# Nanobody variants against a Burkholderia helix-turn-helix protein

The target is a helix-turn-helix domain protein from Burkholderia.

Target sequence: MDCARGRFKPLLDHVRRNLGARHRVSDMAERACMSPRHFARAFQEETGLTPAKAVEKLRVEAARAALESGASSLQRVANECGFGDAENMRRSFVRLLDVPPSLLRAR

Starting nanobody, numbered sequentially rather than by an antibody scheme: EVQLVESGGGVVQPGGSLRLSCAASGFTVSDHPMYWYRQAAGIERELIASINNDGRKFYVDSVKGRFTISRDNSENTMYLQMNSLRAEDTGLYYCASDIYDDGSYDFDPTPYWGQGTLVTVSS

Structure prediction before any mutation:
């Protein structure tokens, strides 16, 4: 019964373990024991991010780590981290980090 | 309804300049990330420049120093100023934006695209 304690930590830990999965607002709200509308508002008030932007940030962090650790395929990393394809990942990297994913790969 | 309309393409000699426009409707250009893509014949579209809603700009190496992305919020329009044009800049130029659906928190956006404007660099 974690829903009220550490309000969003258990949810974010779940997202980190399941980056490739779909994370709809209704599913995230249920894990936080809130209605979808209350969840979206409370989440932004406490984190400064919308739920969608928080998921994007977690996906970018994981993809960055994979690329820096020597992953060889941008498309595979994009799929595994839940971006769908490498172009979606590229836009997220440019948006959040100001660099393309190819620049972060170990040479 | 979201709509993006590119204009300003044409035929230009190497070394010349063009300014592309992307007129937006259905959203405010300063509220969303905006992108320029380029598609040469037989090649997939490639991102060449972007501007975030906070004004941060990104350029790929092949256009850095020659192209400038900007926006005019009063005209709800994004621009691409292209200088020192080369034959390899020939292609169809698209503007695009990721406009998040407030009801979707699964990050799988389909960006909105314009129809493109053709740029031909030839002597």
């Amino acid at each position: 019964m974690d829903c009220a304690r550490g309000r969003f930590k258990p949810l974010l830990d779940h997202v980190r373990r399941n980056l490739g999965a779909r994370h709809r607002v209704s599913d995230m709200a249920e894990r936080a024991c809130m209605s979808p509308r209350h969840f979206a508002r409370a989440f932004q008030e406490e984190t400064g991010l919308t739920p969608a932007k928080a998921v994007e940030k977690l996906r970018v962090e994981a993809a960055r780590a994979a690329l820096e650790s020597g992953a060889s395929s941008l498309q595979r990393v994009a799929n595994e981290c839940g971006f769908g394809d490498a172009e979606n990942m590229r836009r997220s990297f440019v948006r959040l980090l100001d660099v393309p994913p190819s620049l972060l790969r170990a040479r | 309804e979201v709509q993006l309309v590119e204009s300003g393409g044409g035929v230009v000699q190497p070394g010349g300049s063009l300014r592309l426009s992307c007129a937006a409707s259905g959203f405010t250009v300063s509220d969303h990330p905006m992108y320029w893509y380029r598609q040469a014949a037989g090649i997939e579209r490639e991102l060449i420049a972007s501007i975030n809603n906070d004004g941060r700009k990104f350029y790929v190496d092949s256009v850095k120093g020659r192209f400038t992305i900007s926006r005019d919020n009063s005209e709800n329009t994004m621009y691409l100023q292209m200088n020192s044009l080369r034959a390899e800049d020939t292609g169809l130029y698209y503007c695009a934006s990721d406009i998040y659906d407030d009801g979707s928190y699964d990050f799988d956006p389909t960006p909105y695209w314009g129809q493109g404007t053709l740029v031909t660099v030839s002597s």

All structures and binding effects here are inferred by computation, not measured.

## The CDR loops around target Arg95

The first mutant carries Tyr100Phe in the binder's CDR3, removing the hydroxyl from a tyrosine that hydrogen-bonds to target Glu56. Predicted binding is on par with that of the starting design. Phe100 rests against target Arg95, which may offset the lost bond. The starting design remains the template, the best design so far and the parent of each new mutant.

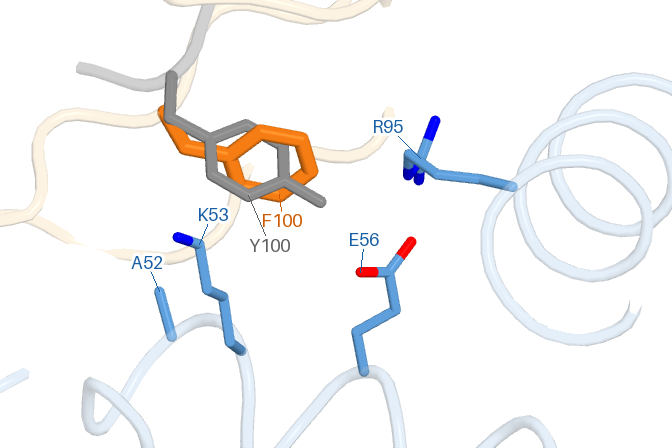
Tyr100Phe near target Glu56 and Arg95, with the old side chain gray, the new one orange and target residues blue. Dashes in these pictures mark polar contacts in a single prediction; the text counts only contacts that most of the models share.

Next come Tyr35Asp in CDR1 and Tyr100Trp and Tyr105Phe in CDR3. Tyr35 lies against target Arg91 and hydrogen-bonds to Arg95, while the other two tyrosines meet target Glu56 and Val25. Affinity probably sinks far below the template's. No reliable bound structure emerges, so the three effects cannot be separated.

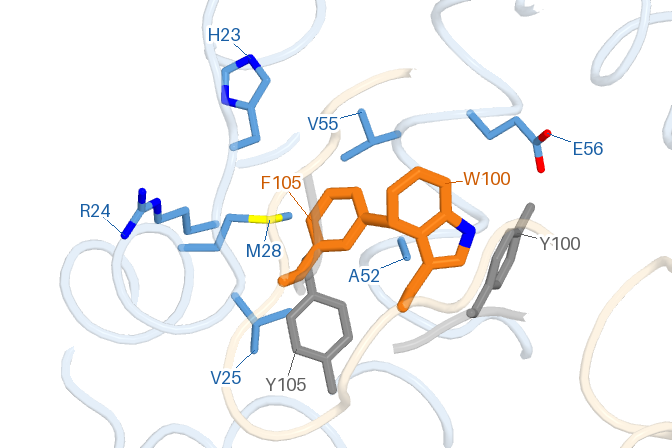
Tyr105Phe and Tyr100Trp, with target Val25, Ala52 and Glu56.

Asn52Ile replaces a CDR2 residue that touches target Arg95 and hydrogen-bonds to its backbone. This mutant is likely to bind far less avidly than the template. Its placement is uncertain, but isoleucine's branched, nonpolar side chain cannot make that bond, a plausible cause.

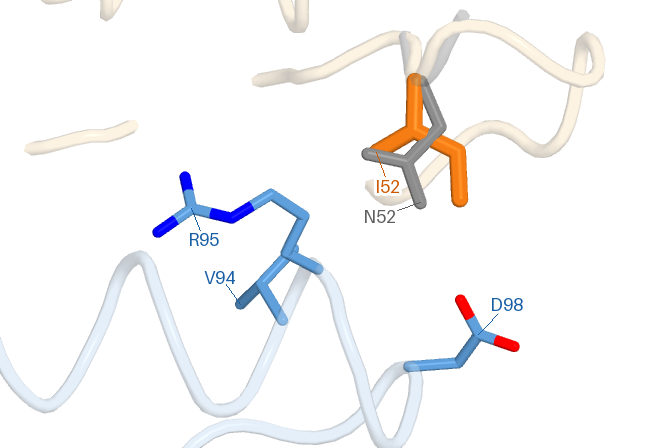
Asn52Ile laid onto the template's pose, beside target Val94, Arg95 and Asp98.

Arg56Ser and Asp98Glu alter two charged binder residues. Arg56 in CDR2 pairs with the target's own Asp98 and bonds to its Arg95 backbone, while binder Asp98 in CDR3 forms salt bridges with target Arg91 and Arg95. Predicted binding is far worse than the template's, with no dependable pose. Serine loses the charge and glutamate lengthens the reach, so either could disrupt the pairing.

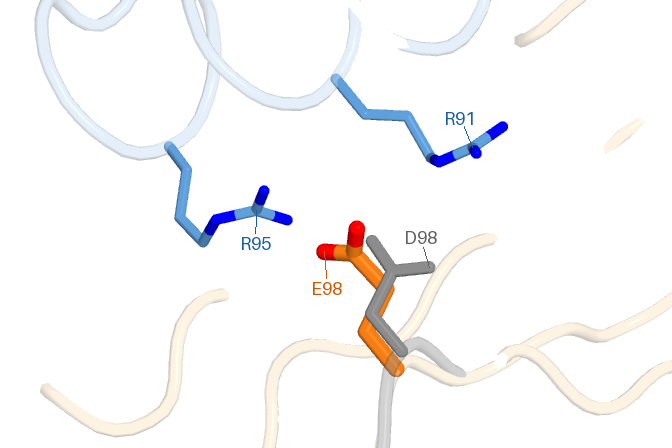
Binder Asp98Glu superimposed on the template, with target Arg91 and Arg95.

Phe58Lys in CDR2 comes with Pro109Asp in CDR3. Phe58 covers target Val94 and Pro100, whereas Pro109 only grazes target Asn88 and Arg91. Affinity probably falls far below the template's. The new contacts are unresolved, though putting a charge on a nonpolar patch may contribute.

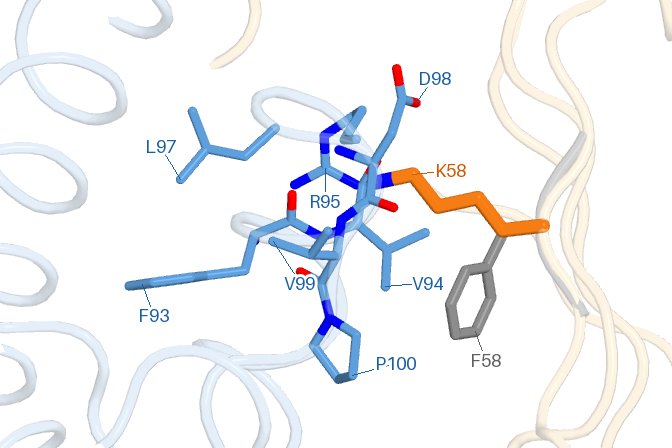
Phe58Lys overlaid on the template's pose, near target Val94 and Pro100.

## CDR3 and the surface around target Val25 and Ala52

Phe107Ile exchanges a CDR3 ring that leans on target Glu56 for a smaller, branched side chain. The mutant is likely to bind far more avidly, and it becomes the template. The binder shifts, and Ile107 nestles among target His23, Arg24, Met28, Pro51, Ala52 and Val55, a largely nonpolar site that seems to suit its shape. Binder Asp106 gains a salt bridge to target Arg24, and binder Tyr37 now packs against target Arg91 as Pro111 draws away.

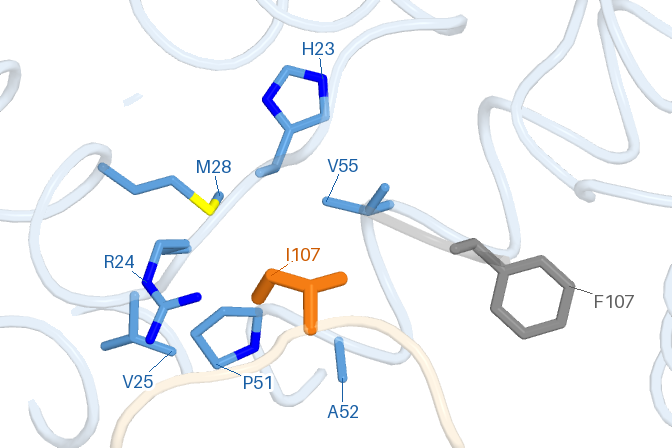
Phe107Ile among target His23, Met28, Pro51 and Val55, with the old binder laid onto the new pose.

Ser50Pro changes a CDR2 residue that brushes target Val94, and Asp106Ala removes the partner of target Arg24. Modelled binding is worse than the template's. Pro50 and Tyr105 now pack against target Val94 and Val25 respectively, but Ala106 only skims target Ala52. The lost salt bridge may outweigh the added packing.

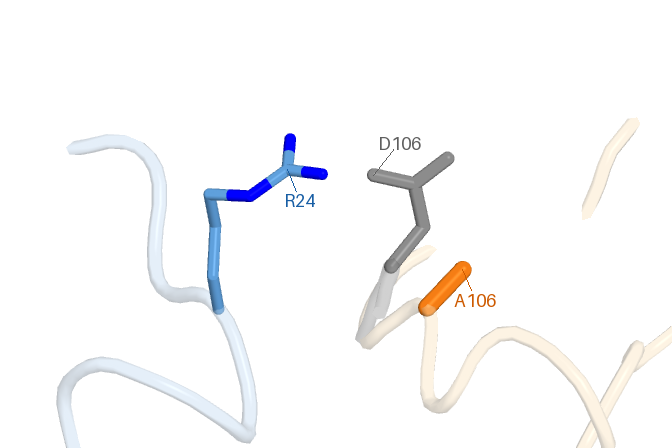
Asp106Ala beside target Arg24.

Tyr100Arg, Gly103Tyr and Ser104Arg all fall in CDR3. In this template Tyr100 hydrogen-bonds to target Glu56 and Arg95, Gly103 has no lasting contact, and Ser104 grazes target Val25. Affinity probably drops below the template's. Tyr103 reaches target Ala40 and Arg104 stays peripheral, while Arg100 holds no partner, perhaps repelled by nearby positive charges.

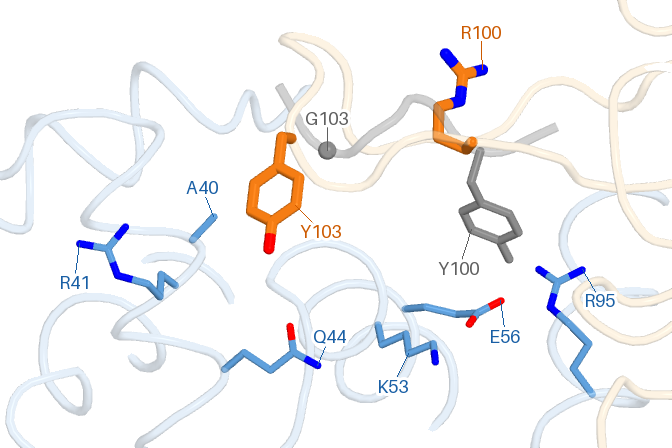
Tyr100Arg and Gly103Tyr, with target Ala40, Glu56 and Arg95.

## Contacts on and beyond the target's Arg91 helix

Tyr35Arg replaces the ring that meets target Arg91 and Arg95, while Ser104Asn alters a faint contact with target Val25. This mutant is likely to bind far less avidly than the template, and it cannot be placed reliably. Both mutants lacking Tyr35 fare badly despite opposite charges there, hinting that the tyrosine itself matters, though neither isolates it.

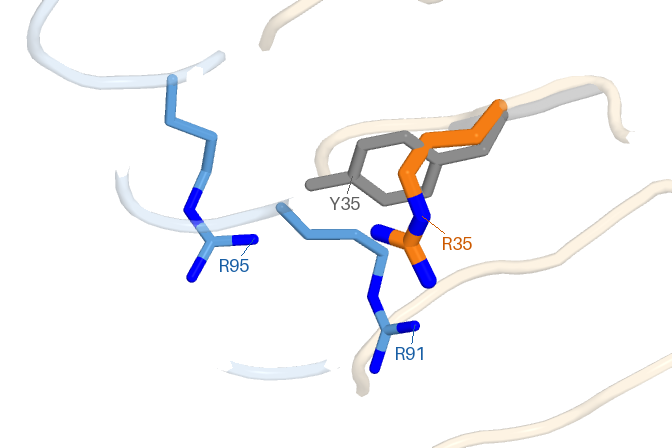
Tyr35Arg superimposed on the template, facing target Arg91 and Arg95.

Ser50Trp, Ile107Trp and Pro111Trp introduce three large rings. Ile107 fills the site around target Met28, while Ser50 and Pro111 lightly touch target Val94 and Arg91. Computed binding is far worse than the template's. Crowding is plausible, but no trustworthy structure shows it.

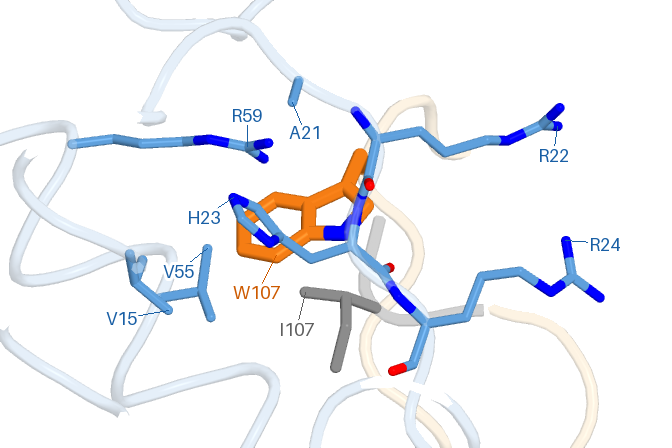
Ile107Trp laid onto the template's pose, near target His23, Val55 and Arg59.

Pro111Trp alone changes only the CDR3 proline at the edge of target Arg91. Affinity probably sinks far below the template's, so this swap could by itself account for the preceding result. The pose is again uncertain. Since Pro111 contacts so little, its role may be to shape the loop, or there may be no room for tryptophan.

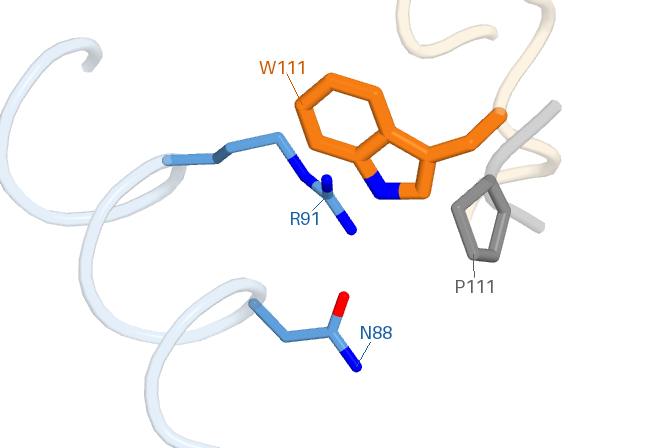
Pro111Trp beside target Asn88 and Arg91.

The next mutant combines Asp31Lys, Asp98Pro and Tyr105Glu. Asp31 in CDR1 has no stable partner, binder Asp98 bridges target Arg91 and Arg95, and Tyr105 bonds backbone to backbone with target Val25. It is likely to bind far less avidly than the template. With no settled structure, the loss of the Asp98 salt bridges is only a reasonable suspect.

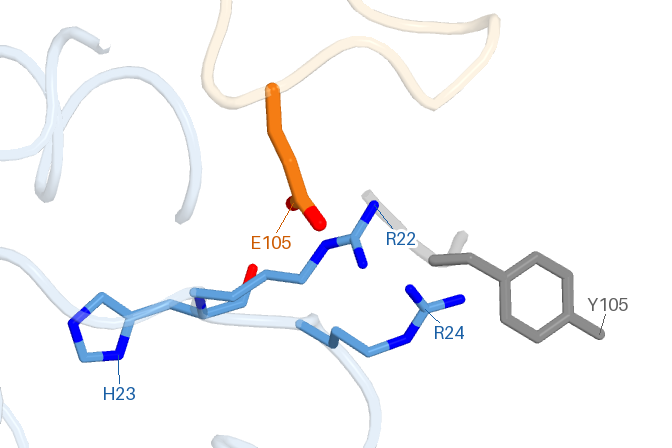
Tyr105Glu overlaid on the template, near target Arg22, His23 and Arg24.

## CDR2 and the CDR3 backbone contact

Asn52Trp and Tyr105Met replace residues that hydrogen-bond to the target backbone at Arg95 and Val25. Predicted binding is far worse than the template's, and the new contacts cannot be assigned. As with Asn52Ile, the result fits a need for a small polar side chain at position 52, although methionine may contribute.

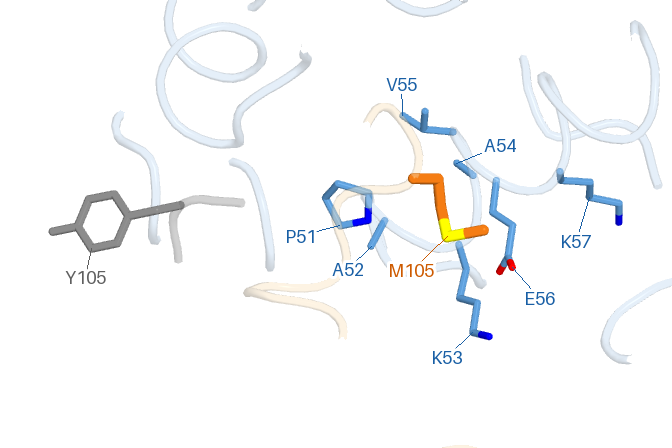
Tyr105Met laid onto the template's pose, with target residues Pro51 through Lys57.

Phe58Trp enlarges the ring over target Val94, Asp98 and Pro100, and Tyr105Asp shortens the residue paired with target Val25. Affinity probably rises above the template's, and both swaps are carried forward. Trp58 keeps the same partners. Asp105 retains the backbone pairing, packs against target Arg24 and Ser26, and adds hydrogen bonds to the Val25 and Ser26 backbone and the Ser26 side chain. A short carboxylate suits the exposed amides at the start of a helix, which may explain the gain, though neither swap is tested alone. Binder Asp106 and Ile107 both let go of target Arg24.

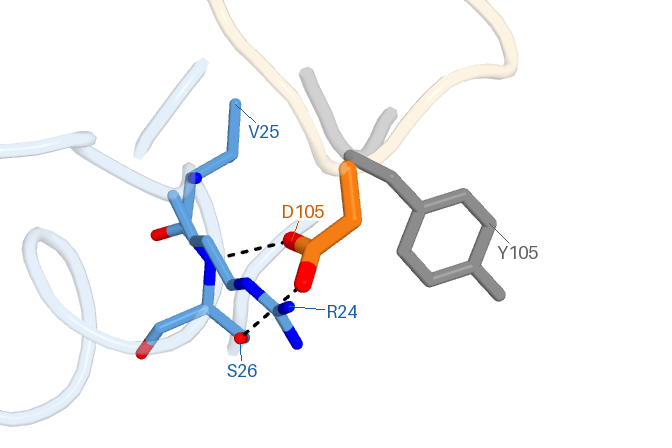
Tyr105Asp with target Arg24, Val25 and Ser26.

## Between target Arg95 and the Glu56 helix

Pro33Leu changes a CDR1 residue resting on target Arg95. The mutant is likely to bind far less avidly than the template. No convincing pose results, but leucine may crowd the arginine or relax a loop that proline holds in shape.

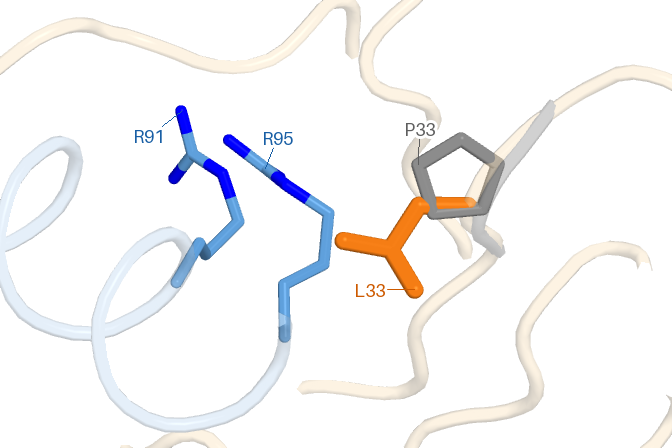
Pro33Leu superimposed on the template, beside target Arg91 and Arg95.

Trp58Met, Asp98Gln and Tyr100Glu come together. Trp58 covers the patch around target Val94, binder Asp98 pairs with target Arg91 and Arg95, and Tyr100 contacts target Ala52, Glu56 and Arg95. Expected binding is far worse than the template's. Met58 loses target Pro100, and Gln98 keeps only packing and a hydrogen bond with target Arg91. Glu100 gains a hydrogen bond to target Thr50 and a salt bridge to Lys53, apparently too little to compensate.

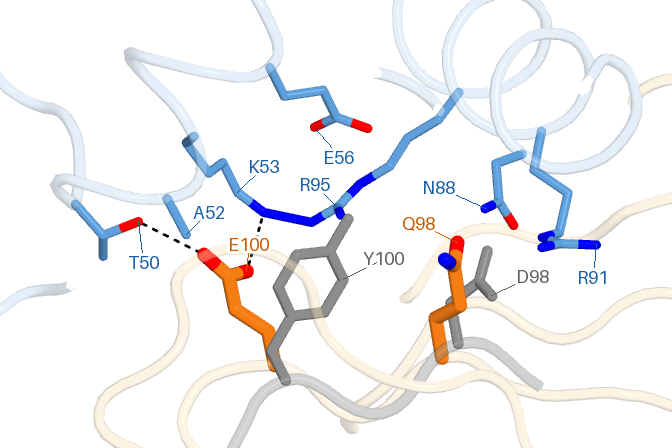
Binder Tyr100Glu and Asp98Gln, with target Thr50, Lys53, Arg91 and Arg95.

Asn53Pro in CDR2 accompanies Tyr100Phe and Asp108Asn in CDR3. Asn53 has no persistent contact, Tyr100 hydrogen-bonds to target Glu56 and Arg95, and Asp108 forms a salt bridge with target Arg59. Affinity probably climbs above the template's, and all three swaps are kept. Phe100 lies against target Lys53, Glu56 and Arg95, Asn108 hydrogen-bonds to target Arg59, and Pro53 finds no steady partner. These contacts do not clearly explain the gain, and Tyr100Phe alone makes little difference in the starting design.

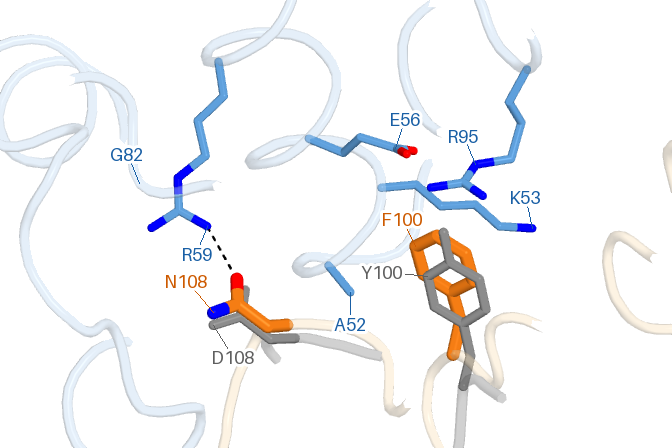
Tyr100Phe and Asp108Asn, with target Lys53, Glu56, Arg59 and Arg95.

## The whole interface

The best design overall carries Asn53Pro, Phe58Trp, Tyr100Phe, Tyr105Asp, Phe107Ile and Asp108Asn, and is predicted to bind far better than the start.

Its sequence: EVQLVESGGGVVQPGGSLRLSCAASGFTVSDHPMYWYRQAAGIERELIASINPDGRKWYVDSVKGRFTISRDNSENTMYLQMNSLRAEDTGLYYCASDIFDDGSDDINPTPYWGQGTLVTVSS

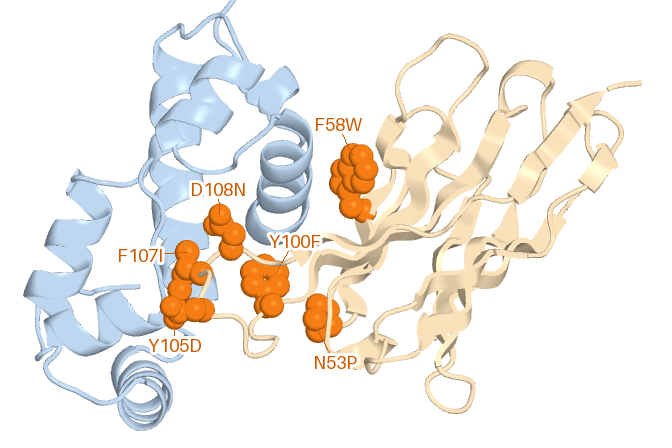
The final complex, with the target pale blue, the binder pale orange and side chains that differ from the start as orange spheres.

The predictions favor a binder that grips two regions. At the first, target Arg91 and Arg95 are met by binder Asp98, the tyrosines at 35 and 37, and Pro33. Binder Asn52 and Arg56 bond to the target's Arg95 backbone, Arg56 also pairs with target Asp98, and an aromatic ring at binder position 58 covers target Val94 and Pro100.

At the second, they favor a compact hydrophobic side chain at binder position 107, reaching toward target Met28 and Val55. Isoleucine there is the only swap that improves predicted binding when tested alone. Aspartate at 105 and tyrosine or phenylalanine at 100 also appear suitable.

Single swaps argue against leucine at binder position 33, isoleucine at 52 and tryptophan at 111. Combined swaps suggest, less firmly, avoiding charges at binder positions 35, 58 and 100, and leaving the binder's Asp98 in place.